Interviewer: The target is a DUF1857-domain-containing protein from Agaricales: MSKLSFASSRLVNPPGIEPVITEAQLWAGLQRKVRFPTEFVPAITSCEVISDTGTKVRPSFPSRTTHTLTTHRGQVVRSVSILGGAAAREEVELHEYTIAYFDMPETGNRITNLVSYDEEDRLLLTFSFAGGIPGYDTAASGAARPSAKELNTRIGPAVEHTIQTIRKMLVDGKLA

The starting nanobody, numbered sequentially along its chain, is: EVQLVESGGGLVQAGGSLRLSCVASGITDSNSVLAWYRQPPGNERDWVATIYLDMTQYADSVKGRFTVSRDNAKNTLYLQMNSLEPEDTATYYCWDKNDKIWGQGTLVTVSS

Predicted structure:
Amino acid sequence: MSKLSFASSRLVNPPGIEPVITEAQLWAGLQRKVRFPTEFVPAITSCEVISDTGTKVRPSFPSRTTHTLTTHRGQVVRSVSILGGAAAREEVELHEYTIAYFDMPETGNRITNLVSYDEEDRLLLTFSFAGGIPGYDTAASGAARPSAKELNTRIGPAVEHTIQTIRKMLVDGKLA
Amino acid sequence: EVQLVESGGGLVQAGGSLRLSCVASGITDSNSVLAWYRQPPGNERDWVATIYLDMTQYADSVKGRFTVSRDNAKNTLYLQMNSLEPEDTATYYCWDKNDKIWGQGTLVTVSS
């Protein structure tokens, strides 16, 4: 069985679209999505946050040598149900302003939500999928990998939907 | 704006098969969560099946007999119903969770 990987990017602020989402606002929206994914992903029917270190983690190490640095990453463990199915554990690692890694220990795959900029300094949101794409894993004798255009058409709307949800939350005053 | 129209209902003998269609008008999202519900005469609307991308879920009462599928190119949701029983008699509705829109329904009558 071949496991698909793919990444899809969208402009956060296409020309002519208001309000303009800042990097801080985008990151706030992504952090909200981590903890309240039912507000962003209609297929997610429940989510329970099992543990949450907040937006930053300060690791504690035995002081045998001087090598410990404060990190700027958060950790969230959550239990998520898709379409009312069995809950699955997800382990989220947050790198402030830039990256959310979603690890699915039961299947071994990783989803990344990535904040980046293009050559013209325009804000981008990217979702990447490594080690399988939920709902798209296929195993058929002779089956070819879908084209990049086909995958982008299937996956890209999820990126757009997240951006649109964040924009609506800004308009509605639900996100600072 | 999205509108949903079901078709394919009718009278069928127990043990028979029908395929229902739900055609969406307007711009649709391949990430939509689409579902079939049914309302037996004099009863409340019951969930039947849901599809999101390639993922499906079924009510226990229909599992193994009904198959939900979608054709994004035609903006159409399907419900293939096999081995029909009189208890499957109901008005069948499609539901788009993203747009929060119901179709108008199509009647399925299964005679014994």

Designer: Every structure and binding outcome here comes from computation rather than measurement.

Interviewer: Do D29M, V33F and Y52I together give better affinity than the starting design, our reference?

Designer: No, predicted affinity is poorer. In the reference, binder V33 in CDR1 rests on target P42 and A43, binder Y52 in CDR2 meets target A43 and L83, and binder D29 grazes target P157. The variant has no reliable placement, so no single replacement can be blamed.

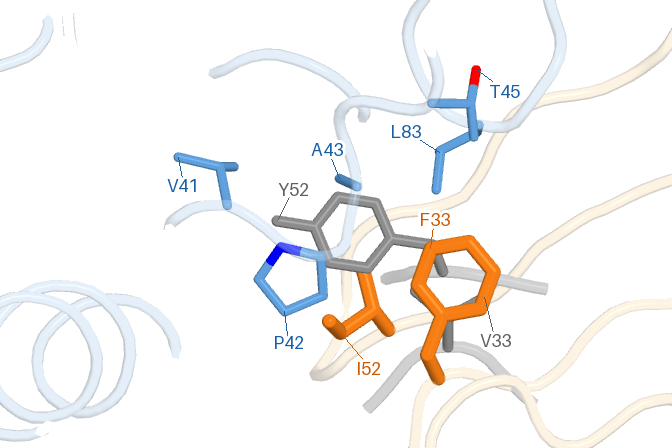
V33F and Y52I near target P42, A43 and L83, with old side chains gray, new ones orange and target residues blue. Each close-up shows one of several predicted models, with close polar atoms joined by dashes; the text goes by what most predictions agree on, which may be fewer bonds.

Interviewer: True or false: relative to the reference, V33P would favor binding.

Designer: False; it is predicted to disfavor binding. Valine's fit against target P42 and A43 gives way to an uncertain pose. Proline restricts the backbone and may distort this part of the binder.

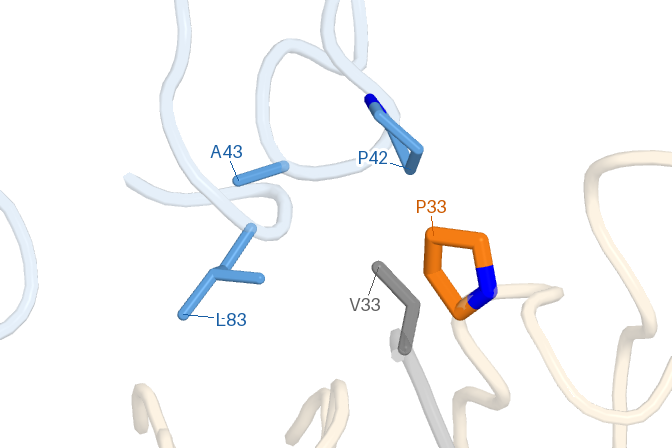
V33P beside target P42, A43 and L83.

Interviewer: Is the D54H design predicted to be the better binder?

Designer: No, predicted worse. Binder D54 in CDR2 skims target G135, Y136 and R154. Histidine's ring may be too bulky there, though no dependable pose confirms that.

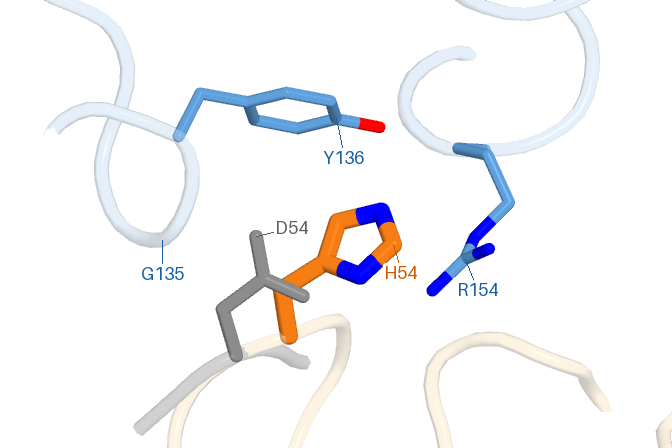
D54H near target G135, Y136 and R154.

Interviewer: What happens to binding when the binder carries L53I?

Designer: It probably stays level. Isoleucine sits against target P134, which leucine only brushes, but binder M55 loses its contact with target G135. The changes may cancel, and the reference stands.

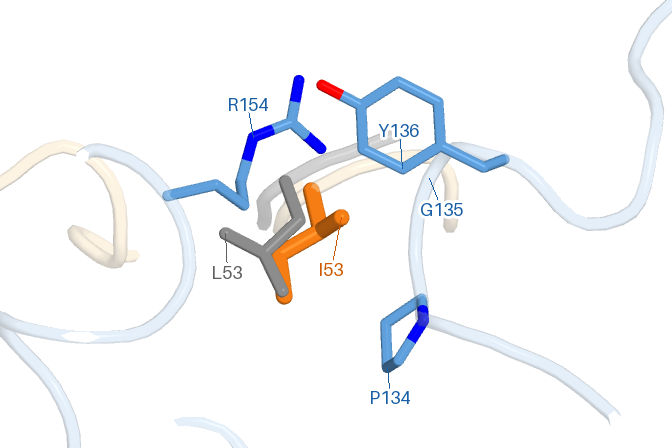
L53I beside target P134, G135 and Y136.

Interviewer: Do N31I, M55I and K97W improve affinity over the reference?

Designer: No, computed affinity is poorer. Originally, binder N31 lies against target P157 and A158, M55 against target I82 and G135, and K97 in CDR3 hydrogen-bonds to the backbone of target P42. The more hydrophobic variant cannot be placed confidently, leaving the cause open.

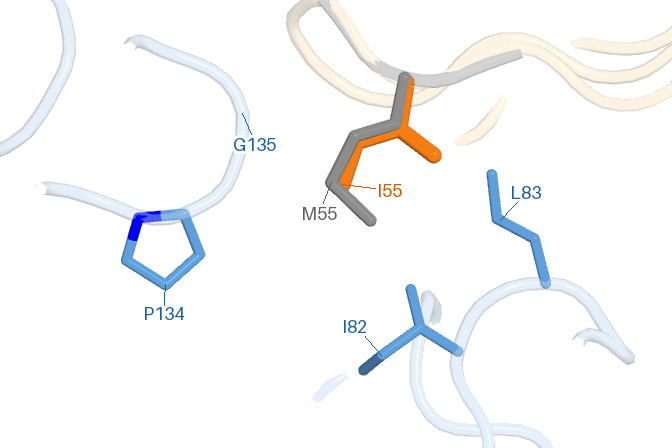
M55I, overlaid on the earlier pose, near target I82, L83 and G135.

Interviewer: True or false: S30D, L53E and Q57K together would favor binding.

Designer: False; modelled binding weakens. In the reference, binder S30 and L53 touch the target only lightly, while Q57 leans on target L83. All three replacements alter charge, and their effects cannot be separated in a design with no clear pose.

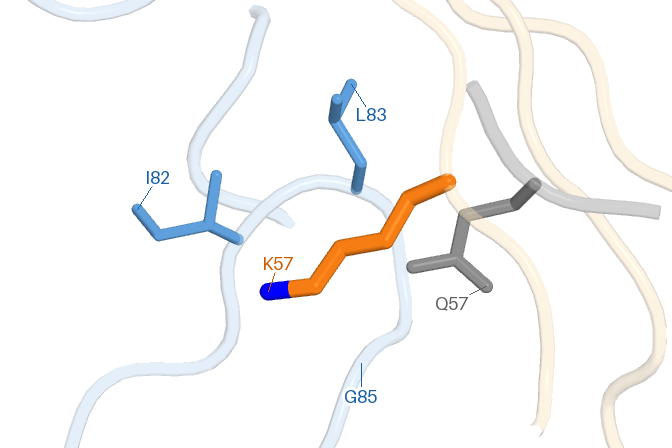
Q57K near target I82, L83 and G85.

Interviewer: Is the design with D54T, Q57K and D99N predicted to bind better?

Designer: Yes, predicted better, and it becomes the reference. Where aspartate barely reaches the target, binder T54 hydrogen-bonds to the backbone of target P134 and nestles against Y136 and R154. Binder K57 keeps glutamine's contact with target L83, and position 99 has no steady contact either way.

The pose shifts too: binder S30 gains target P157, binder N31 gains target P42 and H161, and binder Y52 leaves target L83. Threonine's compact pairing of hydroxyl and methyl plausibly helps, but its contribution is not isolated.

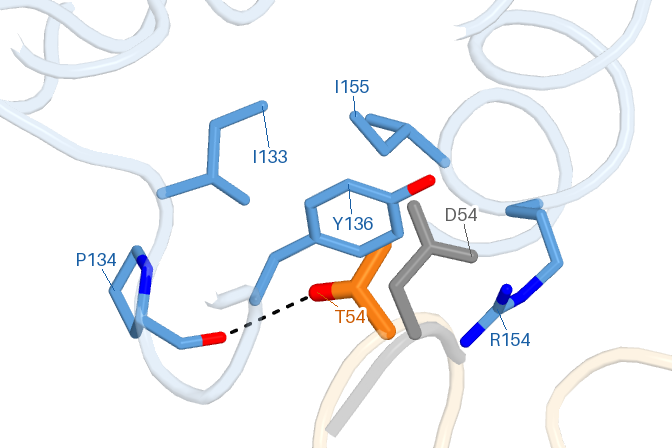
D54T near target P134, Y136 and R154, with the old binder overlaid on the new pose.

Interviewer: What happens to binding with L53K, T54D and M55L?

Designer: It probably deteriorates, and the pose becomes uncertain. Reverting binder T54 removes its hydroxyl, and leucine changes the shape that M55 presents to target I82 and P134. Lysine at 53 also adds positive charge near target R154. Any of these could contribute.

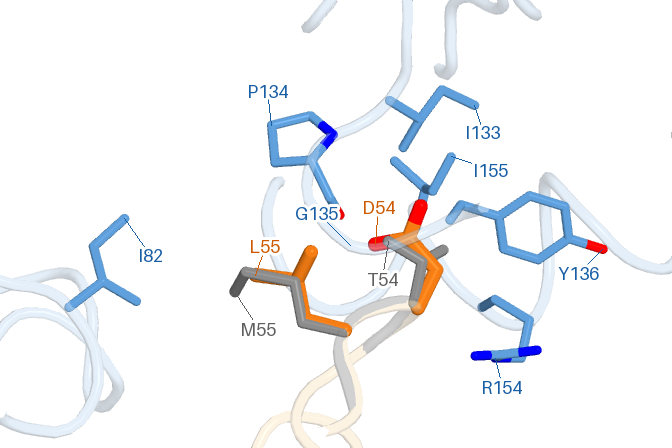
T54D and M55L, overlaid on the earlier pose, near target I82, P134 and R154.

Interviewer: Do S30D, L53Q and N98Q give better affinity than the reference has?

Designer: No, expected affinity is poorer. Binder D30 trades serine's contact with target P157 for a salt bridge to R154. Binder Q98 keeps target P42 and adds a hydrogen bond to H161, while position 53 stays peripheral. Elsewhere, binder N31 exchanges target P42 and H161 for A158, among other rearrangements. These contacts do not readily explain the decline.

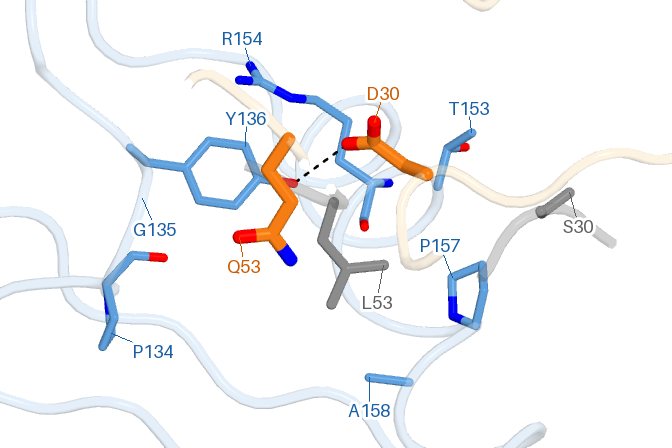
L53Q and S30D near target P134, Y136, R154 and P157.

Interviewer: True or false: K97F would favor binding.

Designer: False; it is predicted to disfavor binding strongly, with no trustworthy pose. Binder K97 hydrogen-bonds to the backbone of target P42, which a phenylalanine side chain cannot do. The current arrangement seems to depend on that lysine.

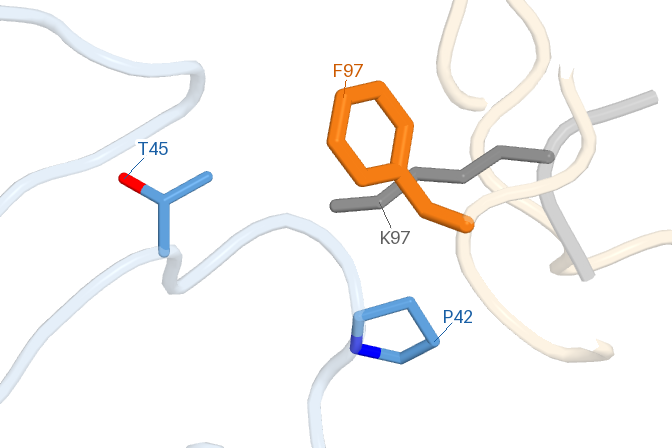
K97F beside target P42 and T45.

Interviewer: Is the S32P design predicted to be the better binder?

Designer: No, predicted far worse. Binder S32 has no steady target contact, so the effect is probably indirect. Proline may bend CDR1 and displace its neighbors N31 and V33, although the variant's placement is unresolved.

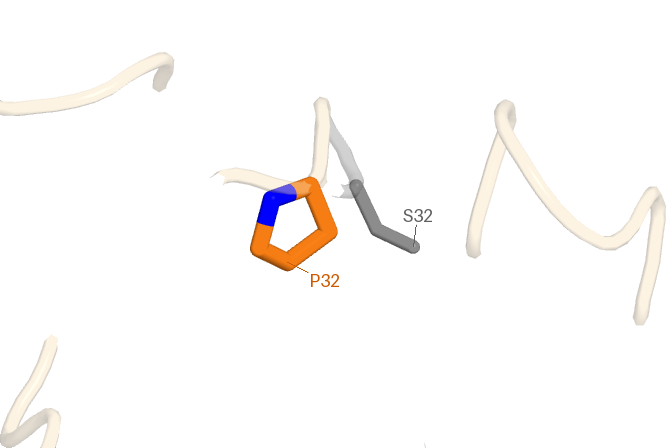
S32P, with no target residue close enough to be drawn.

Interviewer: What happens when the binder carries Y52G?

Designer: Binding probably deteriorates sharply. Binder Y52 covers target V41, P42 and A43. Glycine leaves no side chain for that nonpolar patch, which may be why no convincing pose emerges.

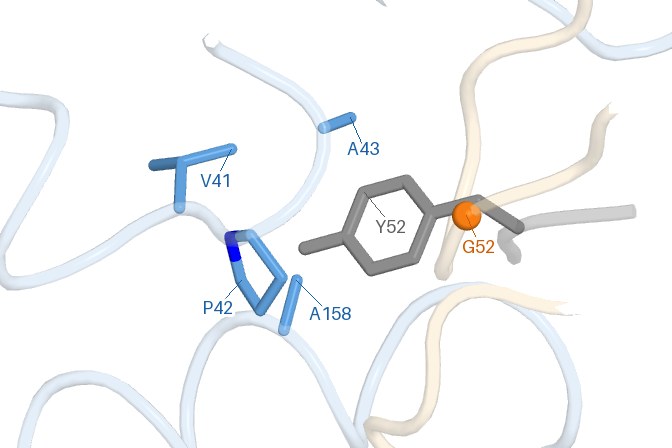
Y52G near target V41, P42 and A43.

Interviewer: Does T50G give better affinity than the reference has?

Designer: Yes, predicted affinity is better, making this the new reference. Binder T50 in CDR2 presses on target L83, whereas glycine hardly touches it. The pose shifts, and binder framework residue W47 now hydrogen-bonds to the backbone of target L83 and lies against G84 and G85. Binder S30 and N31 lose contacts, but removing the side chain apparently lets this target loop settle against the framework.

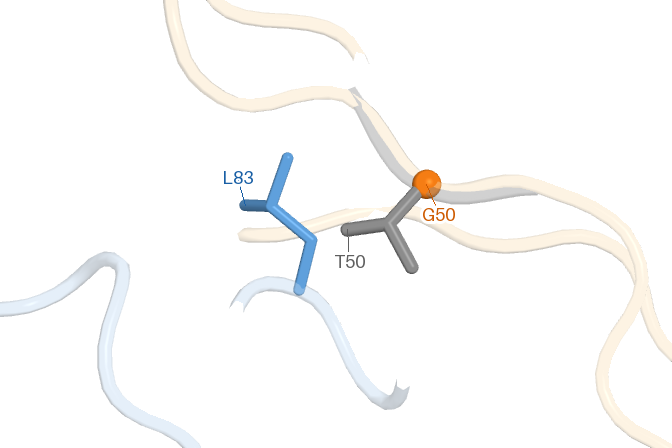
T50G beside target L83, with the old binder overlaid on the new pose.

Interviewer: True or false: G50L would favor binding.

Designer: False; computed binding weakens. Leucine restores direct packing with target L83, and CDR1 regains contacts as the pose moves. However, binder W47 loses its hydrogen bond and its hold on target G84 and G85. That supports the idea that space at position 50 is worth more than a direct contact.

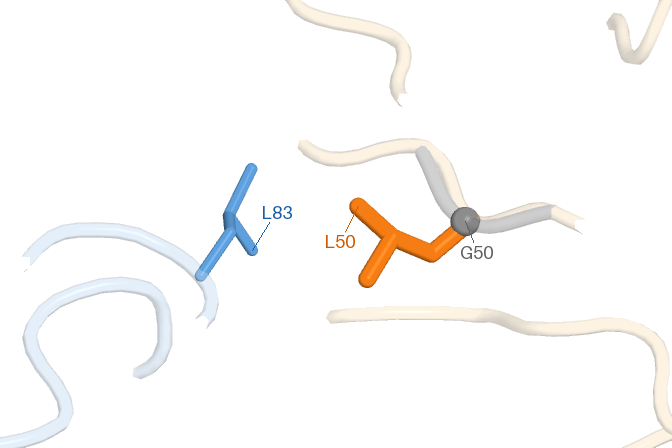
G50L beside target L83, with the old binder overlaid on the new pose.

Interviewer: Is K97F predicted to make a better binder on the reference carrying G50?

Designer: Yes, predicted better, and it is carried forward. Binder K97 here hydrogen-bonds to the backbones of target P42 and I44 and touches T45. Phenylalanine gives up those bonds but spans target T45, L83 and G84, while binder W95 loses target T45. The same replacement is predicted far worse with T50, so the shifted pose probably gives the ring a surface it otherwise lacks.

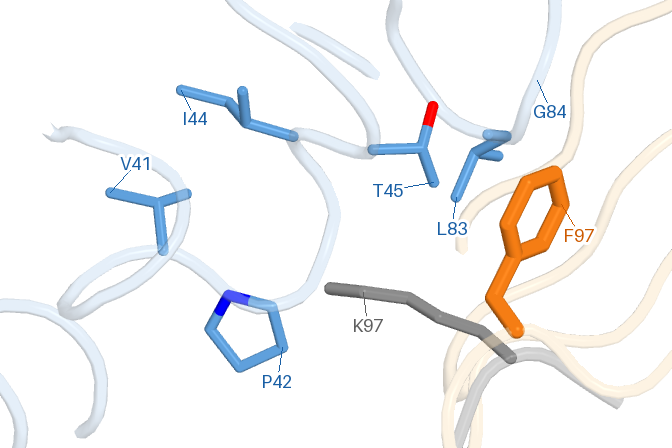
K97F among target P42, T45, L83 and G84.

Interviewer: What happens to binding with V33Y?

Designer: It probably deteriorates greatly. Binder V33 now sits against target L83, and the tyrosine variant has no reliable placement. Its much larger ring may crowd that loop.

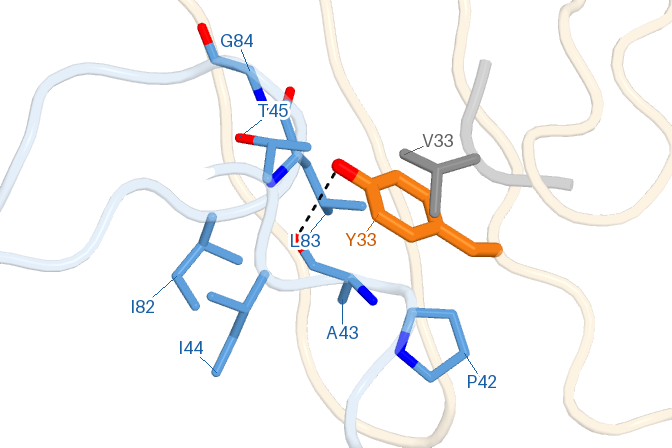
V33Y near target A43, T45 and L83.

Interviewer: Which design comes out best overall?

Designer: The one carrying T50G, D54T, Q57K, K97F and D99N. It is predicted to bind far better than the start, with moderate confidence in its modelled interface: EVQLVESGGGLVQAGGSLRLSCVASGITDSNSVLAWYRQPPGNERDWVAGIYLTMTKYADSVKGRFTVSRDNAKNTLYLQMNSLEPEDTATYYCWDFNNKIWGQGTLVTVSS

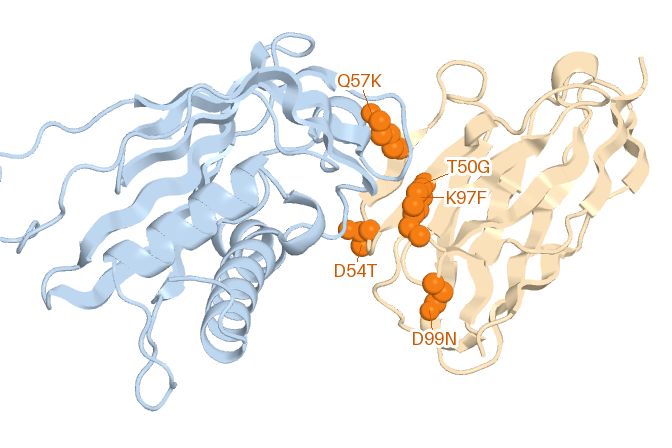
The final complex, with the target pale blue, the binder pale orange and side chains that differ from the start as orange spheres.

Interviewer: What does this target want from a binder?

Designer: The predictions favor a largely nonpolar cradle around target L83, G84 and G85. On the binder, that means glycine at 50 for room, W47 for packing and a backbone hydrogen bond, a compact valine at 33, and phenylalanine at 97 provided G50 is present. Aromatic Y52 covers target P42 and A43, flexible M55 reaches target A43, L83 and G135, and the long K57 side chain lies against target I82 and L83. Binder T54 accompanies a gain, though it is not among the final main contacts.

The predictions disfavor proline at binder positions 32 and 33, aromatic bulk at 33, histidine at 54, stripping the ring from 52 and refilling position 50. Added salt bridges and hydrogen bonds do not guarantee a gain, so each replacement needs judging in the pose it will meet.